Mutations in a nanobody against a Streptomyces DUF5133 domain-containing protein

The target was a DUF5133 domain-containing protein from Streptomyces, or possibly one domain of it.

Target sequence: MLLPDANTVDRLLRHYRTQERSVLARPCDLSVRRRFEDTAYTLCVLMGERTAHEAVRAAERYVAQGPPAPTEALGGLAGS

Starting nanobody (VHH), numbered sequentially along the chain: EVQLVESGGGLVQPGGSLTLSCAASGFTVSSDLMAWYRQAPGKKRELVAAINNSVDILYMDSVKGRFTISRDNAKNSVYLQMNSLRAEDTAVYYCARASRRDGPRPSWGQGTLVTVSS

The two are predicted to dock like this:
């Protein structure tokens, strides 16, 4: 598994969320369901998870983490 | 049995263009997630672009607007059109495939070298 950058993952996660809403709005539309399932699969592959739920959680953590801090990740210590 | 054969790499000037091709056999490109990855010397392999079954397309930020991934189902092939090339695009480019049935473990081609040098 080779992770894309956080912005790319964020865009995919937003796309997934939009499709999820479309499925909920039109639950009997097979083409909408198929696109959602394909996007969920793409997210699973890129995040290295076997379920959409786990992949979404992994993507949320990855995006929230942001770029790695320079050293020790202590930029918010006392002096901030 | 699954084979991915990349071609189209070469030496090009900054600002130039190249088209990479990935000819697939042993599976149907429209059924799987297809992607281009690249690896520059001393760097980790990174995702460049991906296309899924529903023709949803994903690009890394640094290539967005310059690179275009496409799929030709009749030729069972995937392409990467690279425009406005920069020195940092120099890398070995790999075609990759992920099967729904086999989990997220991709299959890789041998790679094609792209060198962008003035």
């Amino acid at each position: 598994m080779l992770l894309p950058d956080a912005n790319t993952v964020d865009r995919l996660l937003r796309h997934y969320r939009t499709q999820e809403r479309s499925v909920l709005a039109r639950p009997c539309d097979l083409s909408v369901r198929r696109r959602f399932e394909d996007t969920a699969y793409t997210l699973c592959v890129l995040m290295g998870e076997r379920t959409a739920h786990e992949a979404v959680r992994a993507a949320e953590r990855y995006v929230a983490q942001g770029p790695p801090a320079p050293t020790e990740a202590l930029g918010g210590l006392a002096g901030s | 049995e699954v084979q991915l054969v990349e071609s189209g790499g070469g030496l090009v000037q900054p600002g130039g263009s190249l088209t990479l091709s990935c000819a697939a056999s042993g599976f149907t490109v429209s059924s799987d997630l297809m992607a281009w990855y690249r690896q520059a010397p001393g760097k980790k392999r990174e995702l460049v672009a991906a296309i899924n079954n529903s023709v949803d397309i994903l690009y890394m930020d640094s290539v967005k607007g310059r690179f275009t991934i496409s799929r030709d189902n009749a030729k069972n092939s995937v392409y990467l059109q690279m425009n406005s090339l920069r020195a940092e695009d120099t890398a070995v480019y790999y075609c990759a495939r992920a099967s729904r049935r086999d989990g997220p473990r991709p299959s890789w081609g041998q790679g094609t070298l792209v060198t962008v040098s003035s």

Every structure and binding outcome described here came from computation rather than experiment.

Mutant 1. The binder was altered by D56Y, in CDR2, and its predicted grip on the target tightened. The starting design could not be placed reliably on the target, whereas the mutant settled with Y56 against the helical target residues L12 and H15. An aromatic ring probably suited this leucine and histidine surface better than a short, charged aspartate, which is costly to take out of water. The mutant became the parent sequence.

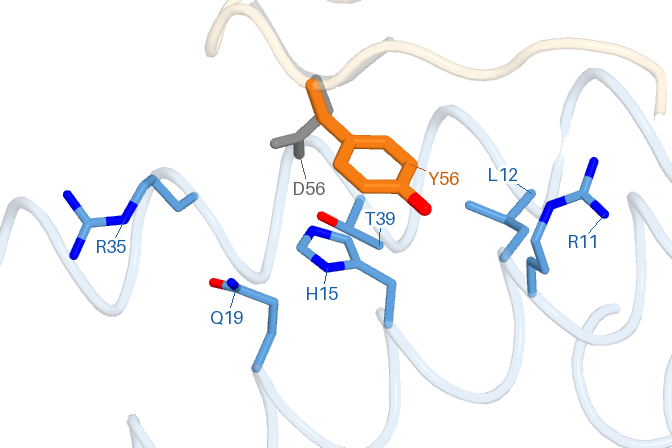
D56Y is shown near target R11, L12, H15 and T39, with the old side chain gray, the new one orange and the target's residues blue. In every panel, a dashed line is a polar contact in that particular model; the discussion ignores those that don't recur across predictions.

Mutant 2. The model suggested that Y56F left affinity lower than before. F56 lay against target L12 and H15 just as the tyrosine had, but binder S54 lost its contact with target D38. The tyrosine hydroxyl had shown no hydrogen bond to the target, so any benefit from it may have been indirect, perhaps through the seating of CDR2. Y56 was kept.

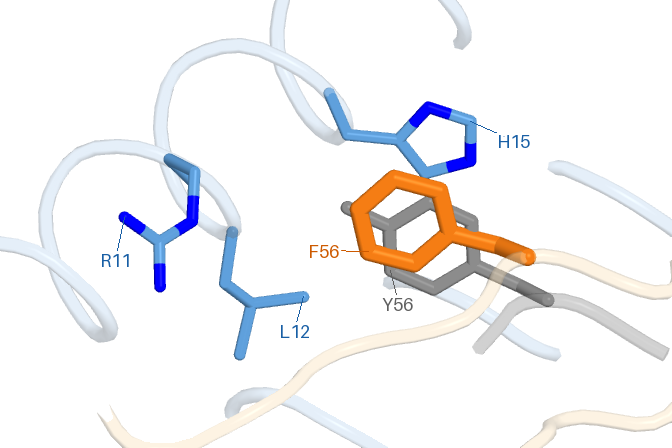
Y56F is shown with target R11, L12 and H15.

Mutant 3. R100Y, in CDR3, was predicted to bind more weakly than the parent sequence. R100 had formed a salt bridge with target D38, rested against target Y41 and hydrogen-bonded to Y41 through its backbone. With tyrosine, no dependable binding arrangement emerged. The bulky ring may have fitted the loop poorly, although its effect could not be separated from the loss of the arginine's contacts. The mutation was dropped.

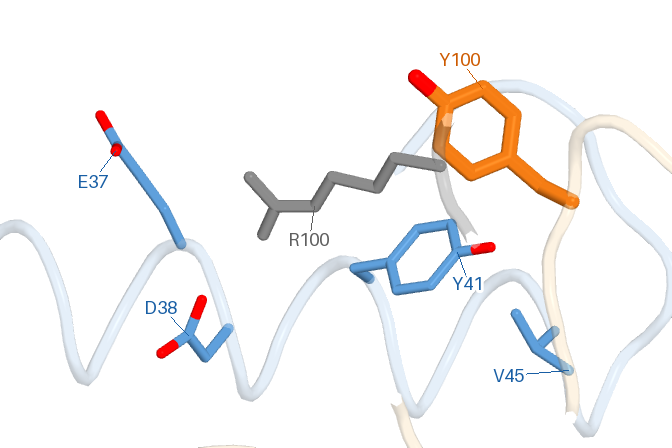
R100Y is laid onto the parent's pose, beside target E37, D38, Y41 and V45.

Mutant 4. N52D was introduced in CDR2, and the binder's computed hold on the target loosened. N52 had hydrogen-bonded to target T42, while the mutant's position on the target was uncertain. Aspartate has nearly the shape of asparagine, but it lacks the amide's hydrogen-bond donor and would bring a negative charge near target D38. Either difference could have mattered, and N52 stayed.

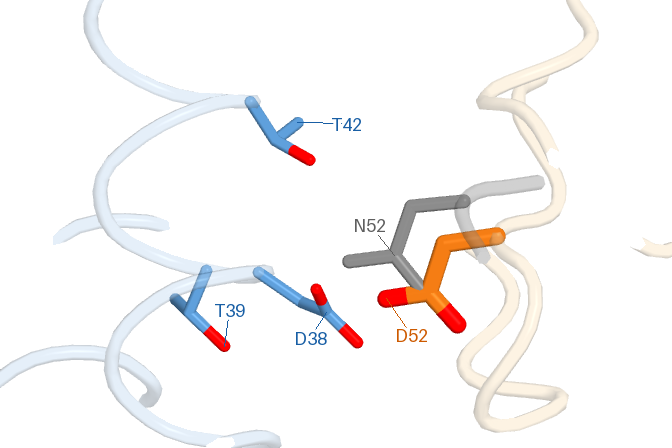
N52D is shown with target D38, T39 and T42.

Mutant 5. According to the model, L33N in CDR1 left affinity far lower. L33 had nestled against target T42 and V45, and with asparagine there the binder no longer found a well-defined site. A polar amide was probably a poor partner for the methyl groups of these helical residues. The parent sequence retained L33.

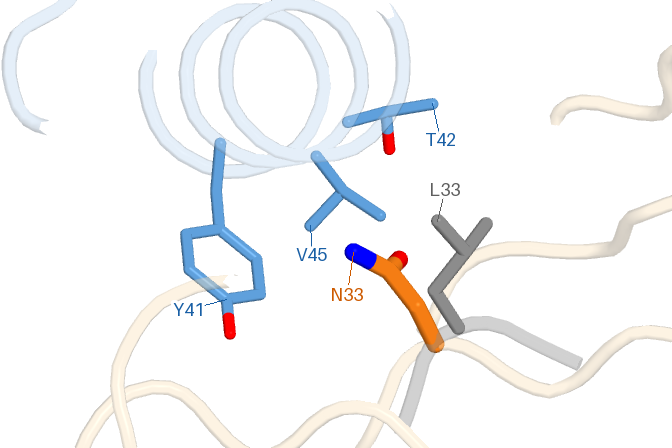
L33N is shown with target Y41, T42 and V45.

Mutant 6. Against the parent sequence, Y56T+R100L gave weaker predicted binding. T56 gave up the tyrosine's contacts with target L12 and H15, instead hydrogen-bonding to target T39 and touching T42. L100 lost the salt bridge to target D38, kept the packing and backbone hydrogen bond with target Y41, and reached C44 and V45. Binder N52 gained a hydrogen bond to the backbone of target D38, but binder L33, S54 and A98 lost their packing against target T42, D38 and V45, respectively. The new contacts apparently did not repay the losses, though neither mutation could be blamed alone. Both were set aside.

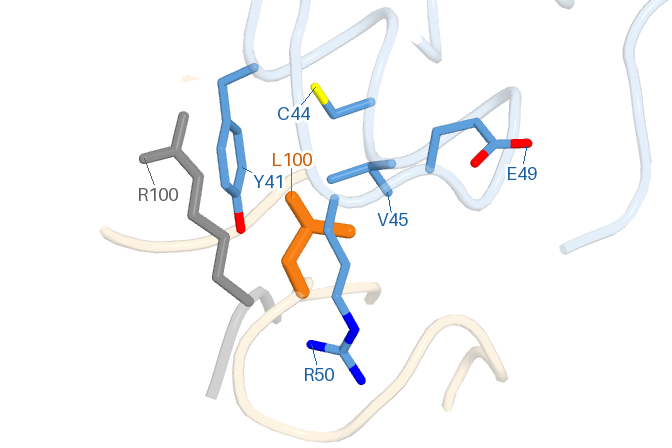
R100L is shown with the parent binder laid onto the new pose, near target Y41, C44, V45, E49 and R50.

Mutant 7. The binder was changed by N53D, in CDR2, and its predicted grip loosened greatly. N53 had lain against target D38, and the mutant yielded no trustworthy complex. Repulsion between neighboring carboxylates was the likeliest cause, given how little the side chain changed in size. The parent sequence stood.

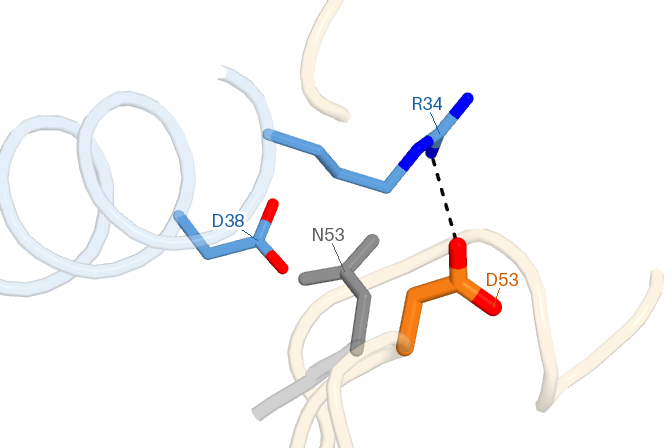
N53D is shown with target R34 and D38.

Mutant 8. The model put affinity far lower with Y56N+R100N. In the parent sequence, Y56 had covered target L12 and H15 while R100 engaged target D38 and Y41. With asparagine at both positions, the binder could not be placed with confidence. The short polar side chains probably offered too little packing surface, but the share owed to each was unresolved. Neither was carried forward.

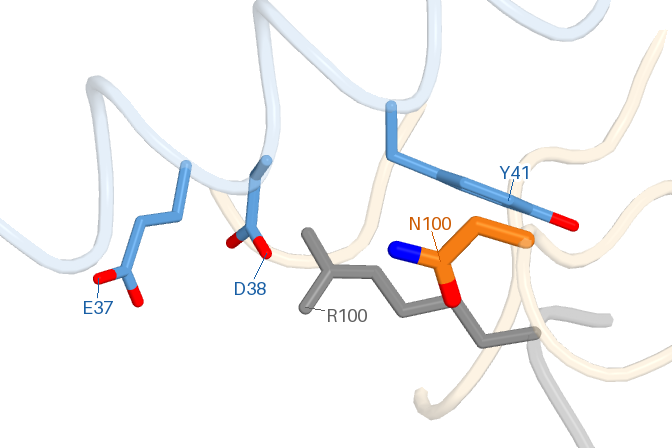
R100N is shown with the mutant laid onto the parent's pose, beside target E37, D38 and Y41.

Mutant 9. N53A was computed to bind more strongly than the parent sequence. Where N53 had pressed against target D38, A53 only grazed it, so added contact did not explain the gain. A small, neutral side chain may have relieved crowding or left the target's carboxylate better exposed to water, a reading that also fitted N53D. N53A joined D56Y in the parent sequence.

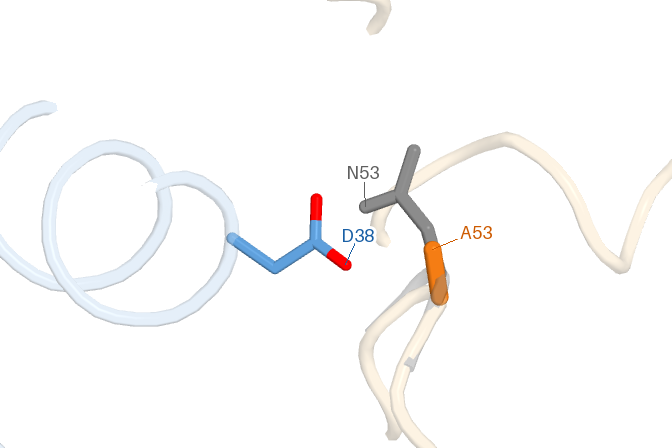
N53A is shown with target D38.

Mutant 10. D102E was made in CDR3, and the binder's predicted hold stayed about as it was. Neither aspartate nor glutamate kept up any lasting contact with the target. Lengthening the side chain while preserving its charge presumably mattered little at a position off the interface. D102 was retained.

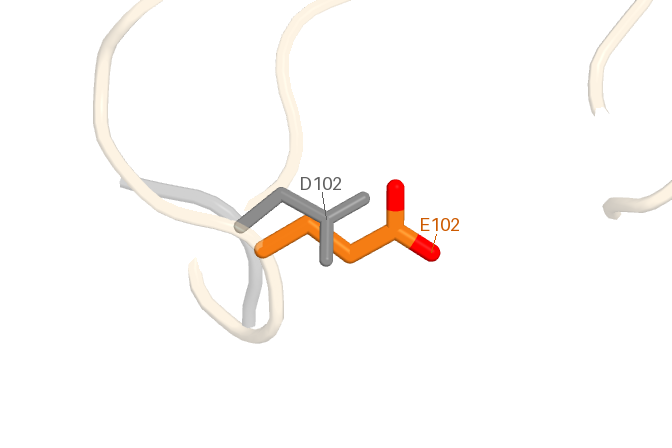
D102E is shown with no target residue close enough to be drawn.

Mutant 11. The model suggested that P104T, in CDR3, left affinity far higher than before. P104 had only brushed target Y41 and V45, whereas T104 sat against target C44 and V45. Binder R100 also gained a hydrogen bond to the backbone of target E37. Removing the proline ring may have let the loop settle, with threonine's branched side chain fitting this small nonpolar patch. P104T entered the parent sequence.

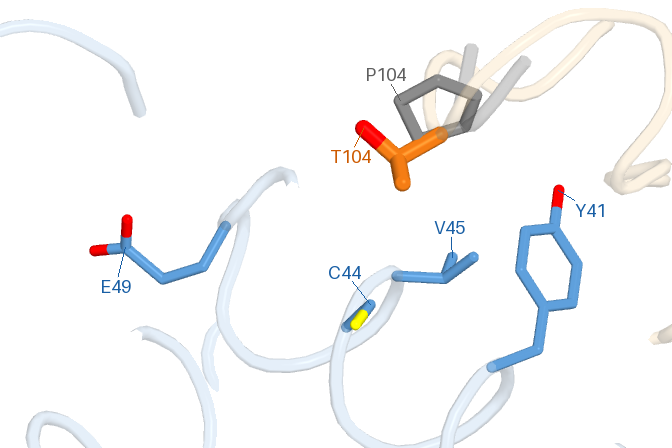
P104T is shown with target Y41, C44, V45 and E49.

Mutant 12. Compared with the parent sequence, N52I was far weaker in predicted binding. The isoleucine side chain could not reproduce the hydrogen bond from N52 to target T42, and no reliable complex was obtained. Since a neutral replacement also fared poorly, the charge introduced by N52D was probably not the only concern here; the amide itself seemed to matter. N52 was kept.

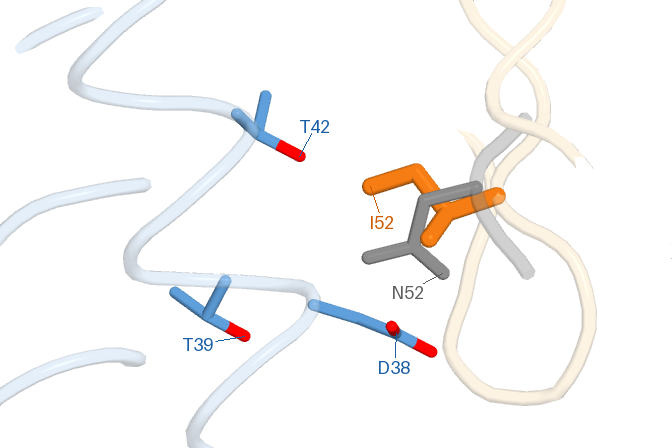
N52I is shown with target D38, T39 and T42.

Mutant 13. The binder was altered by L33I, and its modelled grip loosened sharply. I33 kept the leucine's contacts with target T42 and V45 and added Y41. Binder S54 gained a backbone hydrogen bond to target D38, and binder R100 reached target V45. However, binder A98 left target Y41 and V45 for M1, and the binder's framework residue L47 parted from target L46. Moving the side-chain branch closer to the backbone may have shifted how the binder sat on the helix, at a cost that outweighed the new contacts. L33 stayed.

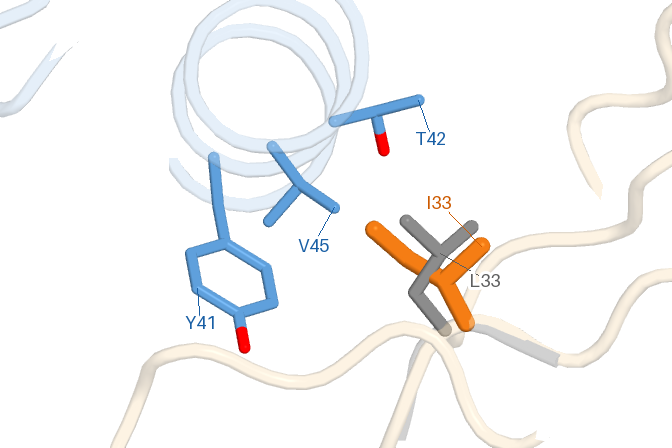
L33I is shown with target Y41, T42 and V45.

Mutant 14. In the model, R100P+R101A raised affinity for the target. P100 still lay against target Y41, although the arginine's hydrogen bond to the target E37 backbone and its own backbone hydrogen bond to Y41 were gone. Position 101 made no persistent target contact before or after. Elsewhere, the binder's framework residues K44 and E46 met target L2, and binder S54 gained a backbone hydrogen bond to target D38. A stiffer or less positively charged CDR3 may have improved the overall seating, but neither mutation was tested alone. Both were carried into the parent sequence.

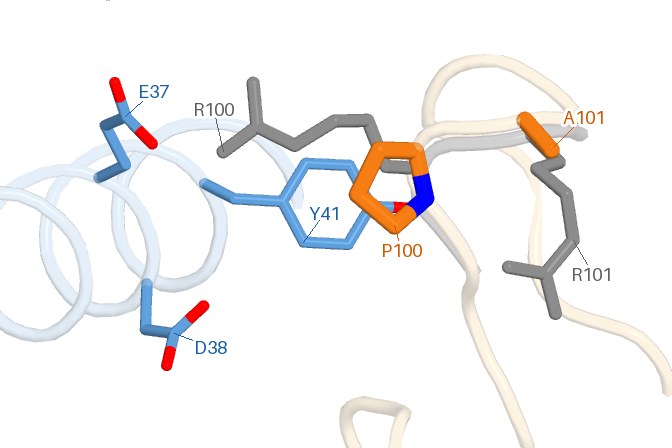
R100P+R101A is shown with target E37, D38 and Y41.

Mutant 15. N52H was predicted to be a far weaker binder than the parent sequence. N52 had again been hydrogen-bonded to target T42, and histidine left the binding geometry unresolved. Histidine can form hydrogen bonds, but its larger ring probably could not do so in the space and orientation that suited the amide. The mutation was discarded.

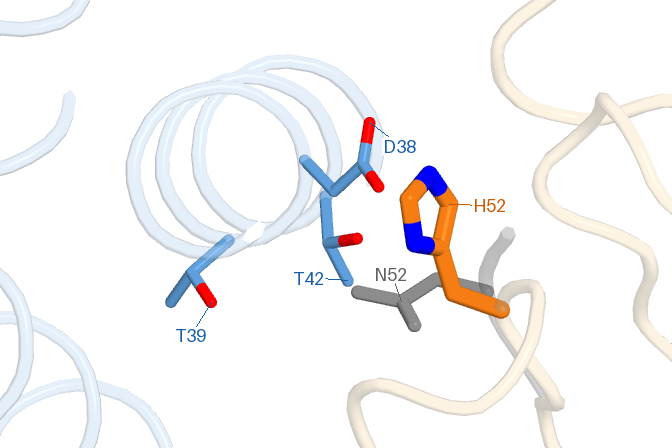
N52H is laid onto the parent's pose, beside target D38, T39 and T42.

Mutant 16. Y56T was introduced alone, and the binder's computed hold loosened greatly. Y56 had been resting on target L12 and H15, while the mutant had no dependable placement. Threonine was probably too short to cover that surface. It had found other contacts in Y56T+R100L, but no such arrangement was established in this background. Y56 remained.

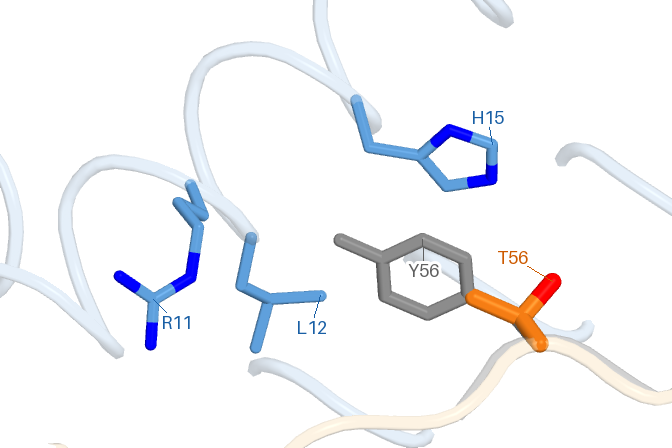
Y56T is laid onto the parent's pose, beside target R11, L12 and H15.

The best design overall was mutant 14, which carried N53A+D56Y+R100P+R101A+P104T. It had a confidently modelled interface and was predicted to bind far better than the starting design.

Final sequence: EVQLVESGGGLVQPGGSLTLSCAASGFTVSSDLMAWYRQAPGKKRELVAAINASVYILYMDSVKGRFTISRDNAKNSVYLQMNSLRAEDTAVYYCARASPADGTRPSWGQGTLVTVSS

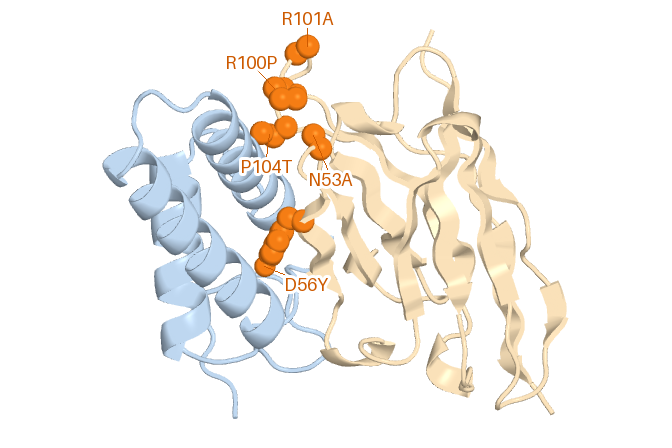
The whole final complex is shown with the target pale blue, the binder pale orange and the side chains that differ from the start as orange spheres.

The predictions favored a binder that covered the target's helical surfaces around L12 and H15 and around Y41, T42, C44 and V45. On the first, binder position 56 did best with tyrosine, which even phenylalanine did not match. On the second, the preferred binder residues were leucine at 33 for nonpolar packing, asparagine at 52 for its hydrogen bond to target T42, and threonine at 104 against target C44 and V45. A small, neutral alanine suited position 53, beside target D38. Binder A98 and P100 lay against target Y41, which also formed hydrogen bonds with the backbones of binder S99 and G103. Proline at 100 was favored together with alanine at 101, so a salt bridge from that position appeared dispensable.

Unmutated positions supplied much of the remaining modelled interface, although their preferences went untested. Binder Y37, K44, R45, E46 and W108 gathered around target M1 and L2, binder L47 met target P4 and L46, and binder S54 hydrogen-bonded to target D38. Binder L58, Y59 and D61 engaged the target's stretch from D5 to L12, including a salt bridge from D61 to target R11.

The predictions argued against acidic residues at binder positions 52 and 53, short polar residues at 56, and tyrosine at 100. They also disfavored isoleucine or histidine at 52, and both a polar asparagine and the seemingly conservative isoleucine at 33.